The target is a bacterial TerB family tellurite resistance protein.

Target sequence: MDEFTRRKLCRLIAGVVVVDDDLDPAEDAFINNLLKKFELGSEERDALFPIMDGDEAARELMTFPEAVRGEAFGILVEAAAADKKYATEERVFLERVAEVIGVPKAELDKMMEKALAG

Starting minibinder: NSGETKEEMKELLELAKFLKKSKRELKKAKKEGKPEEMKEIVEEAMKVVKKNPVAEFLIEWFSILFAALALN

This is the structural model for those sequences.
């Protein structure tokens, strides 16, 4: 896997790990302040930052070789399900990504059901 | 090649699942007021991230995330 694809996948994984709304206000403020700093400060920091927006995540997944795009999306689904909960924010994120990359909602629902049962 | 990519994807899959679980456990320990358990969870998560060559790009981010979760 080339380095650009690996970096983007890492940012997508980081995004899905943090997208749920279990963060309290202090944690959320800390992360939002760092997000703001990265946008103002460093190109390298921006390259490492989580992708928490579904439209952005979908655009980045569309840059992946088609051969790995489906597997990369599957990793995001498995990551979201790993704690055996499917938070609303994860659902909104994954449903938007699936819509853009051409994964039917029924297929995503099946993938998530399987991941939650494992 | 294709074999290397599959191995990298497998490593990232396991890492992603581990980090999601670790985040949940850390938040639970924080809610329950268990600072020693929080410390253990953070230390273990950082060891796993540092050992994983595909995760090198995530070290800075997960340091930030776990610091955020540990601070109130």
């Amino acid at each position: 896997m080339d380095e650009f694809t690996r970096r983007k996948l890492c940012r997508l994984i980081a995004g899905v790990v943090v997208v749920d709304d279990d963060l309290d206000p202090a944690e959320d403020a800390f992360i939002n302040n760092l997000l703001k700093k990265f946008e103002l400060g460093s190109e390298e920091r921006d390259a490492l930052f989580p992708i928490m927006d579904g439209d952005e995540a979908a655009r980045e997944l569309m840059t992946f070789p088609e051969a790995v795009r489906g597997e990369a999306f599957g990793i995001l689904v498995e990551a979201a399900a790993a704690d055996k909960k499917y938070a609303t924010e994860e659902r909104v994120f994954l449903e938007r990504v699936a819509e853009v990359i051409g994964v039917p909602k029924a297929e995503l629902d099946k993938m998530m059901e399987k991941a939650l049962a494992g | 090649n294709s074999g290397e990519t599959k191995e990298e994807m497998k490593e990232l899959l396991e890492l992603a699942k581990f980090l999601k679980k670790s985040k949940r456990e850390l938040k639970k320990a924080k809610k329950e007021g268990k600072p020693e358990e929080m410390k253990e969870i953070v230390e273990e998560a950082m060891k796993v991230v540092k050992k994983n060559p595909v995760a090198e790009f995530l070290i800075e981010w997960f340091s930030i995330l776990f610091a955020a979760l540990a601070l109130n």

All structures and outcomes here are computed predictions, not measurements.

## Round 1: Glu8Arg/Phe57Met

Predicted affinity decreases sharply with Glu8Arg/Phe57Met. Binder Glu8 originally forms a salt bridge with target Arg6, while Phe57 rests against target Glu3, Arg6 and Arg7. The variant cannot be placed reliably, so repulsion between the new arginine and Arg6 is only a plausible explanation. The starting sequence remains the working design.

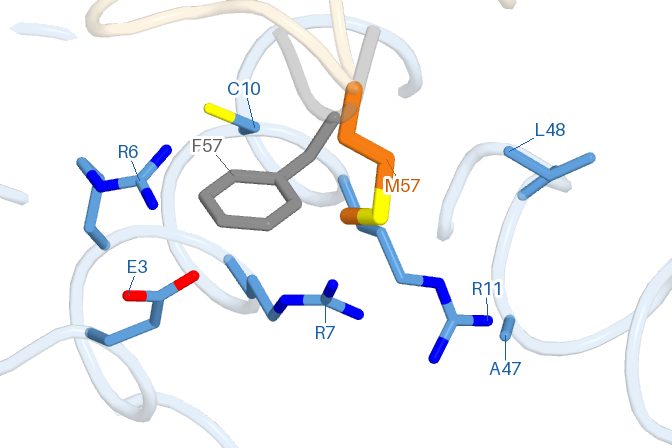
Phe57Met near target Glu3, Arg6 and Arg7, with the old side chain gray, the new one orange and target residues blue. In every panel, a dashed line is a polar contact in that particular model; the discussion ignores those that don't recur across predictions.

## Round 2: Thr5Met/Lys6Arg

Thr5Met/Lys6Arg decreases predicted affinity and is dropped. Methionine reaches target Val68 but lacks the hydroxyl that lets threonine hydrogen-bond to the backbone of target Met1. Binder Arg6 only grazes target Glu71, probably offering little compensation.

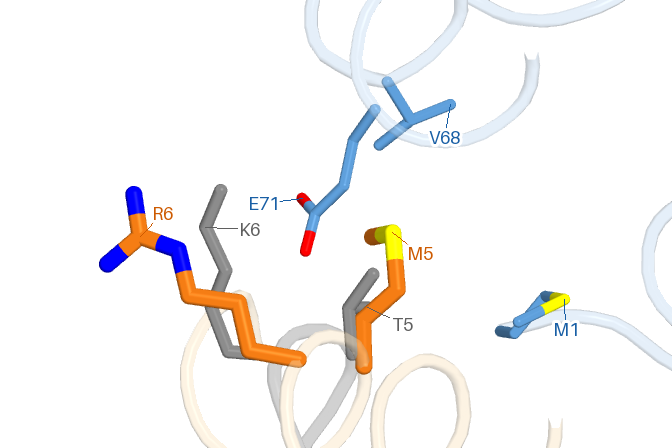
Thr5Met/Lys6Arg beside target Met1, Val68 and Glu71.

## Round 3: Ala16Phe/Lys21Arg

A large decrease in predicted affinity follows Ala16Phe/Lys21Arg. In the working design, Ala16 sits against target Ile13 and Lys21 against target Ala82. A phenyl ring may not fit where a methyl group does, though no dependable model of the variant complex emerges to confirm this.

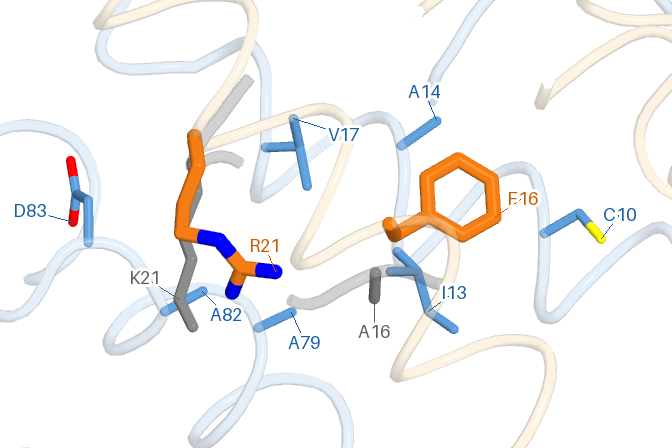
Ala16Phe/Lys21Arg with target Ile13, Val17 and Ala82.

## Round 4: Lys27Asn/Val54Ala

Predicted affinity is essentially unchanged by Lys27Asn/Val54Ala, and the pair is not kept. Binder position 27 trades a salt bridge to target Glu27 and contacts with target Asp22 for a hydrogen bond to neighboring Asp21. In the binder's loop, alanine touches target Arg6 as valine does. Gains and losses may cancel.

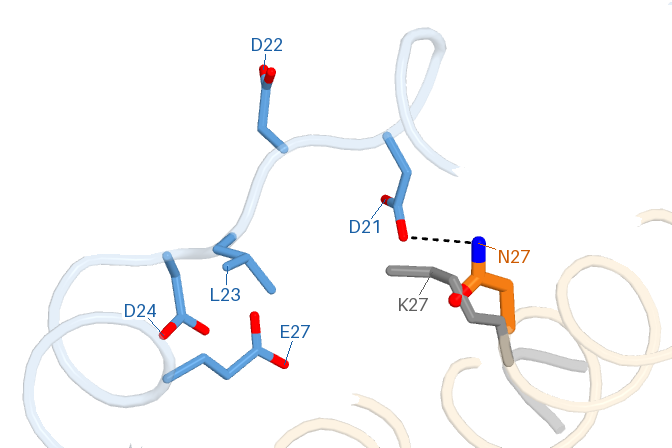
Lys27Asn near target Asp21, Asp22 and Glu27.

## Round 5: Thr5Ser/Ala67Pro

With Thr5Ser/Ala67Pro, predicted affinity decreases. Serine preserves the hydrogen bond to target Met1 but loses threonine's packing there. Proline may distort the binder's third helix, where adjacent Ala68 loses contact with target Ile31. Either substitution could be responsible.

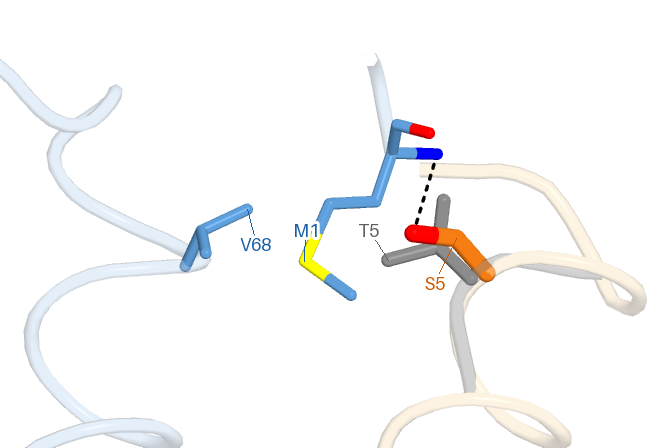
Thr5Ser beside target Met1 and Val68.

## Round 6: Met9Tyr/Ile64Gly

Met9Tyr/Ile64Gly greatly decreases predicted affinity. Binder Met9 nestles among target Met1, Leu9, Glu71, Ala72 and Ile75, and binder Ile64 meets target Leu34 and Phe38. The variant has no trustworthy docked arrangement, but rigid tyrosine may fit poorly in place of flexible methionine, while glycine removes a hydrophobic side chain.

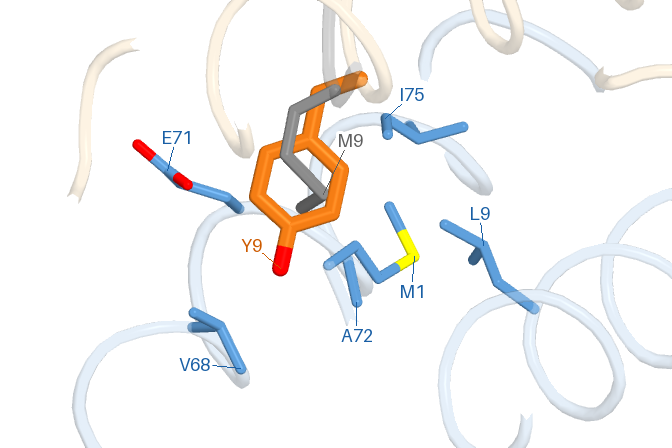
Met9Tyr among target Met1, Leu9, Ala72 and Ile75.

## Round 7: Ile64Phe/Leu69Tyr

Ile64Phe/Leu69Tyr leaves predicted affinity about level, so the working design stands. Binder Tyr69 lies against target Leu23 and Glu27, which leucine only brushes, and hydrogen-bonds to target Asp21. Possibly offsetting this, binder position 64 loses target Phe38, and Leu65 loses target Val18.

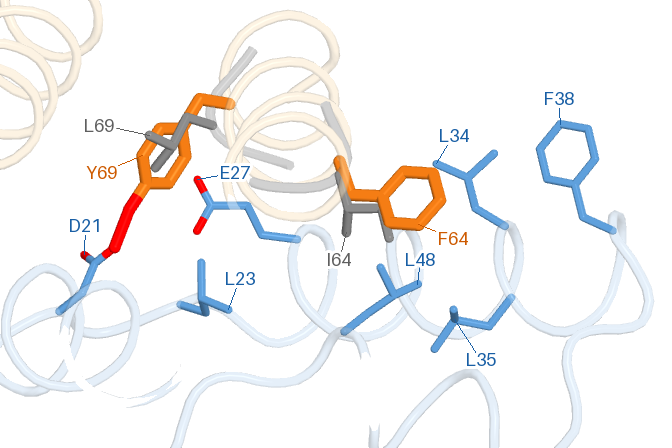
Ile64Phe/Leu69Tyr with target Asp21, Leu23, Glu27 and Leu34.

## Round 8: Trp61Phe/Leu69Ile

Predicted affinity increases with Trp61Phe/Leu69Ile, and both substitutions enter the working design. The smaller ring retains target Val18 and Pro50 while exchanging Ile31 for Ala14. Binder Ile69 settles against target Glu27, and binder Leu65 gains target Leu23. The third helix may sit more snugly, though neither substitution can be credited alone.

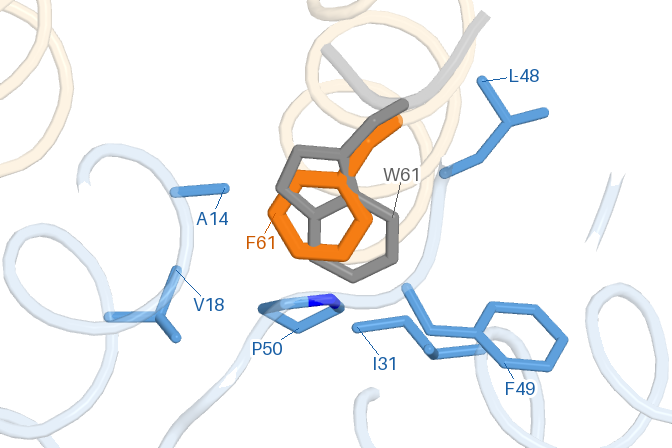
Trp61Phe among target Ala14, Val18, Ile31 and Pro50.

## Round 9: Lys30Leu/Phe62Leu

Lys30Leu/Phe62Leu brings a steep decrease in predicted affinity. Binder Lys30 pairs with target Asp24 and Glu27, whereas uncharged leucine finds no lasting partner. At binder position 62, leucine keeps target Ala14 but loses Val17. Lost charge pairing and reduced packing may both contribute.

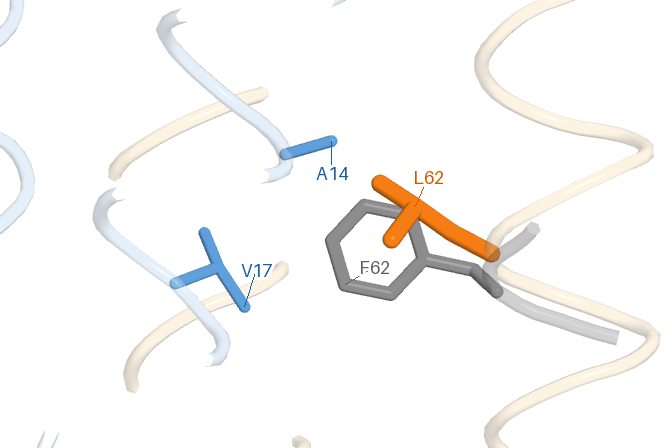
Phe62Leu beside target Ala14 and Val17.

## Round 10: Leu19Ile/Arg24Asp

Predicted affinity decreases after Leu19Ile/Arg24Asp. Isoleucine makes fuller contact with target Val17, but aspartate puts a negative charge near target Asp20 and Asp83. Repulsion from this acidic patch probably outweighs the added packing.

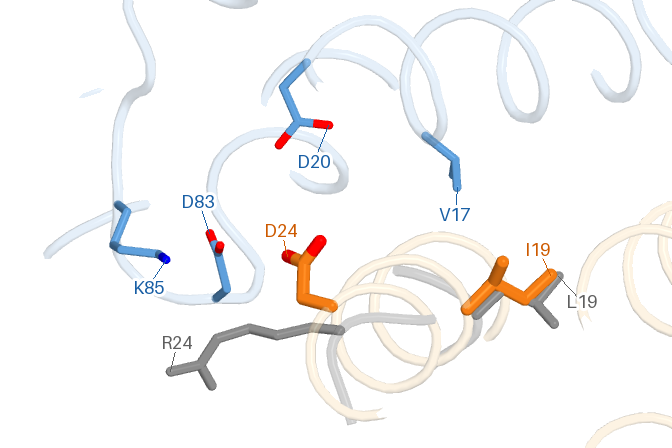
Leu19Ile/Arg24Asp near target Val17, Asp20 and Asp83.

## Round 11: Leu13Gly/Phe57Glu

Leu13Gly/Phe57Glu increases predicted affinity and is carried forward. Binder Glu57 forms salt bridges with target Arg6 and Arg7 while still touching Cys10. This charge match plausibly outweighs the losses: glycine gives up most of leucine's contact with target Ile75 and Glu78, and binder Glu8 no longer pairs with target Arg6. Glycine's own effect is not isolated.

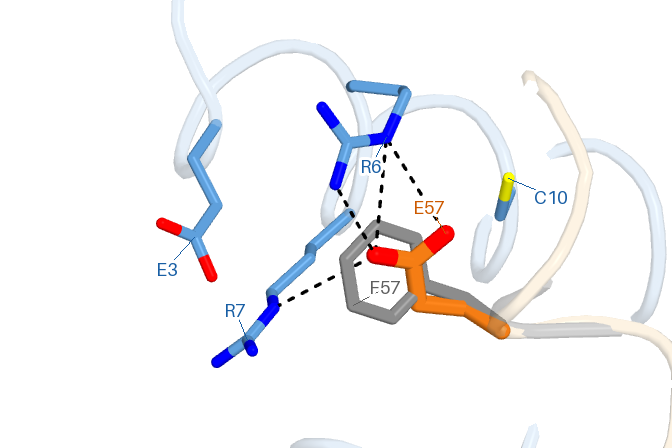
Phe57Glu with target Glu3, Arg6, Arg7 and Cys10.

## Round 12: Lys17Trp/Lys20Phe

With Lys17Trp/Lys20Phe, predicted affinity decreases greatly. Replacing binder Lys20 removes salt bridges to target Asp83 and Glu90 and a hydrogen bond to the backbone of Ala80. Tryptophan finds new partners, including target Phe93 and Leu94, but binder Thr5 and Glu8 lose their hydrogen bonds to target Met1. The bulky rings appear to shift the first helix.

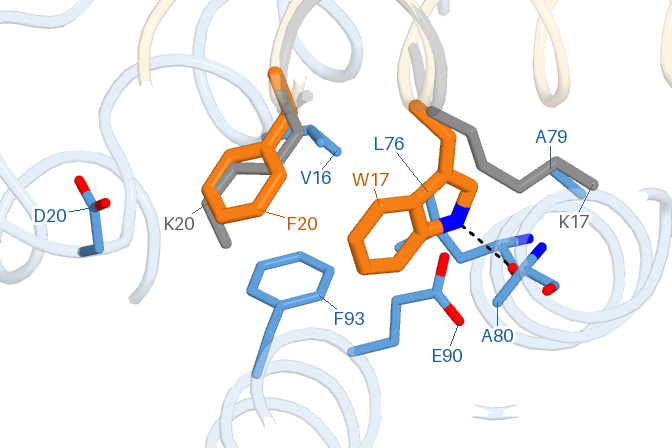
Lys17Trp/Lys20Phe near target Val16, Asp20, Glu90 and Phe93, with the old binder overlaid on the new pose.

## Round 13: Leu65Gln/Asn72Asp

Leu65Gln/Asn72Asp sharply decreases predicted affinity. Glutamine puts a polar group beside hydrophobic target Val18 and loses Leu23. At the binder's tip, Asn72 contacts target Ala26, Glu27 and Phe30, whereas aspartate merely skims Ala26, perhaps repelled by Glu27. Binder Lys30 also loses its bridge to target Asp24.

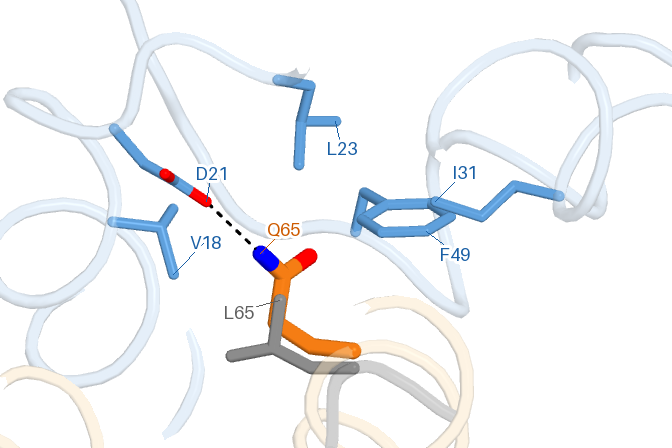
Leu65Gln among target Val18, Leu23 and Ile31.

## Round 14: Leu12Lys/Leu65Val

Predicted affinity decreases steeply with Leu12Lys/Leu65Val. In the working design, Leu12 covers target Leu9 and Ile13, and Leu65 spans target Val18 and Leu23. The variant's placement is uncertain, but burying lysine's charge would be costly, and valine may be too short.

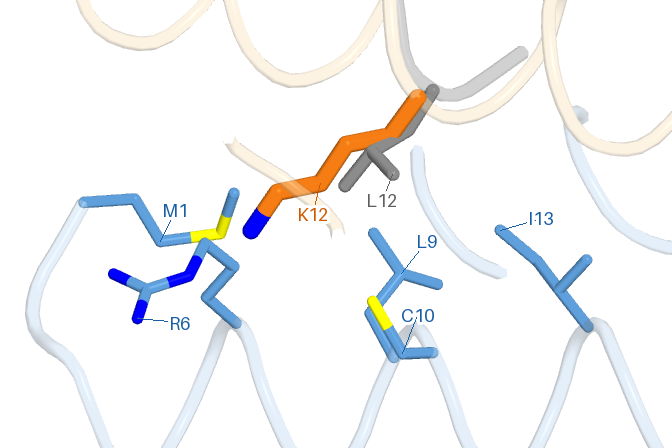
Leu12Lys near target Leu9 and Ile13, with the variant overlaid on the earlier design's pose.

## Round 15: Lys20Trp/Ala67Met

Lys20Trp/Ala67Met produces a large decrease in predicted affinity. Methionine touches target Phe30 just as alanine does. Tryptophan packs broadly but forfeits lysine's polar bonds to target Ala80, Asp83 and Glu90. Together with round 12, this suggests that aromatic bulk cannot replace the charge at binder position 20.

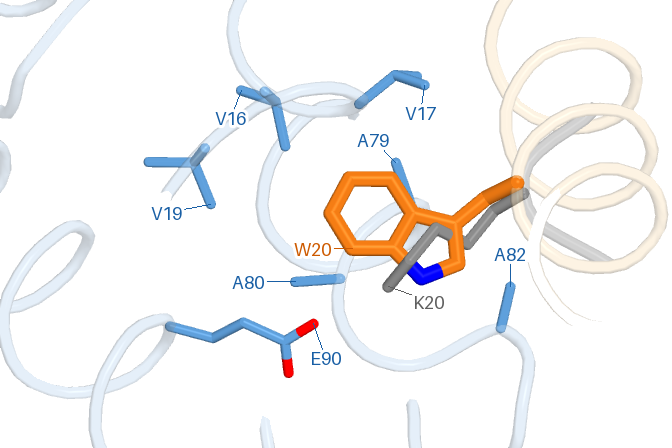
Lys20Trp among target Val17, Ala79, Ala80 and Glu90.

## Round 16: Leu15Ile/Val54Ala

Predicted affinity increases with Leu15Ile/Val54Ala, which joins the working design. Both before and after, binder position 15 has no persistent target contact, and position 54 only grazes target Arg6 and Cys10. Target Ile13 gains binder Leu58 as a partner and loses binder Leu12. These contacts do not explain the improvement.

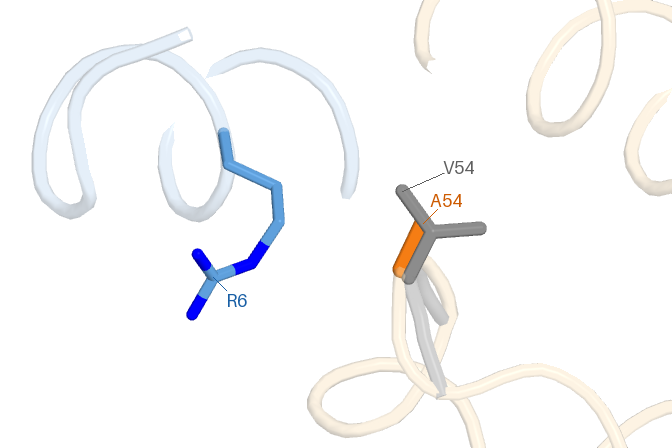
Val54Ala beside target Arg6.

## What the predictions favor

The best design carries Leu13Gly/Leu15Ile/Val54Ala/Phe57Glu/Trp61Phe/Leu69Ile. Its predicted affinity is far above that of the starting design, and its interface is modelled with confidence.

Final sequence: NSGETKEEMKELGEIAKFLKKSKRELKKAKKEGKPEEMKEIVEEAMKVVKKNPAAEELIEFFSILFAAIALN

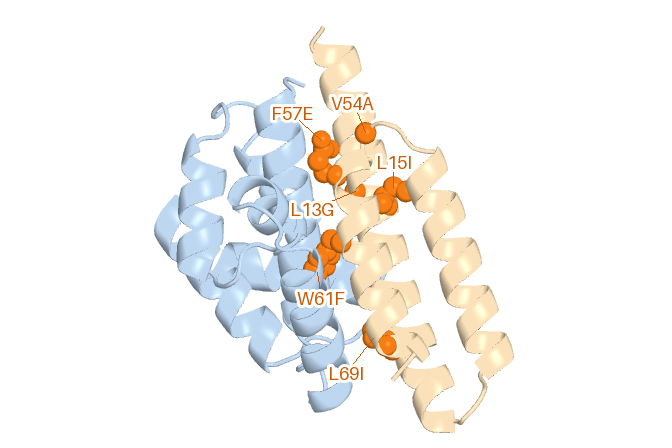
The final complex, with the target pale blue, the binder pale orange and side chains that differ from the start as orange spheres.

Because substitutions come in pairs, preferences at single positions are inferences. Along the binder's first helix, the predictions favor Thr5 for both hydrogen bonding and packing at target Met1, followed by flexible Met9, nonpolar Leu12 and small Ala16 against the target's hydrophobic surface. Farther along they favor positive charge, with binder Lys20, Arg24 and Lys30 facing the acidic region formed by target Asp20, Asp24, Glu27, Asp83 and Glu90.

On the binder's third helix, they favor acidic Glu57 opposite target Arg6 and Arg7, phenylalanines at 61 and 62 around target Ala14, and sizeable hydrophobic side chains at 64, 65 and 69, with neutral Asn72 just beyond.

The predictions disfavor aromatic rings at binder positions 9, 16 and 20, positive charge at 8 and 12, negative charge at 24 and 72, a polar or shorter side chain at 65, and helix-destabilizing glycine at 64 or proline at 67.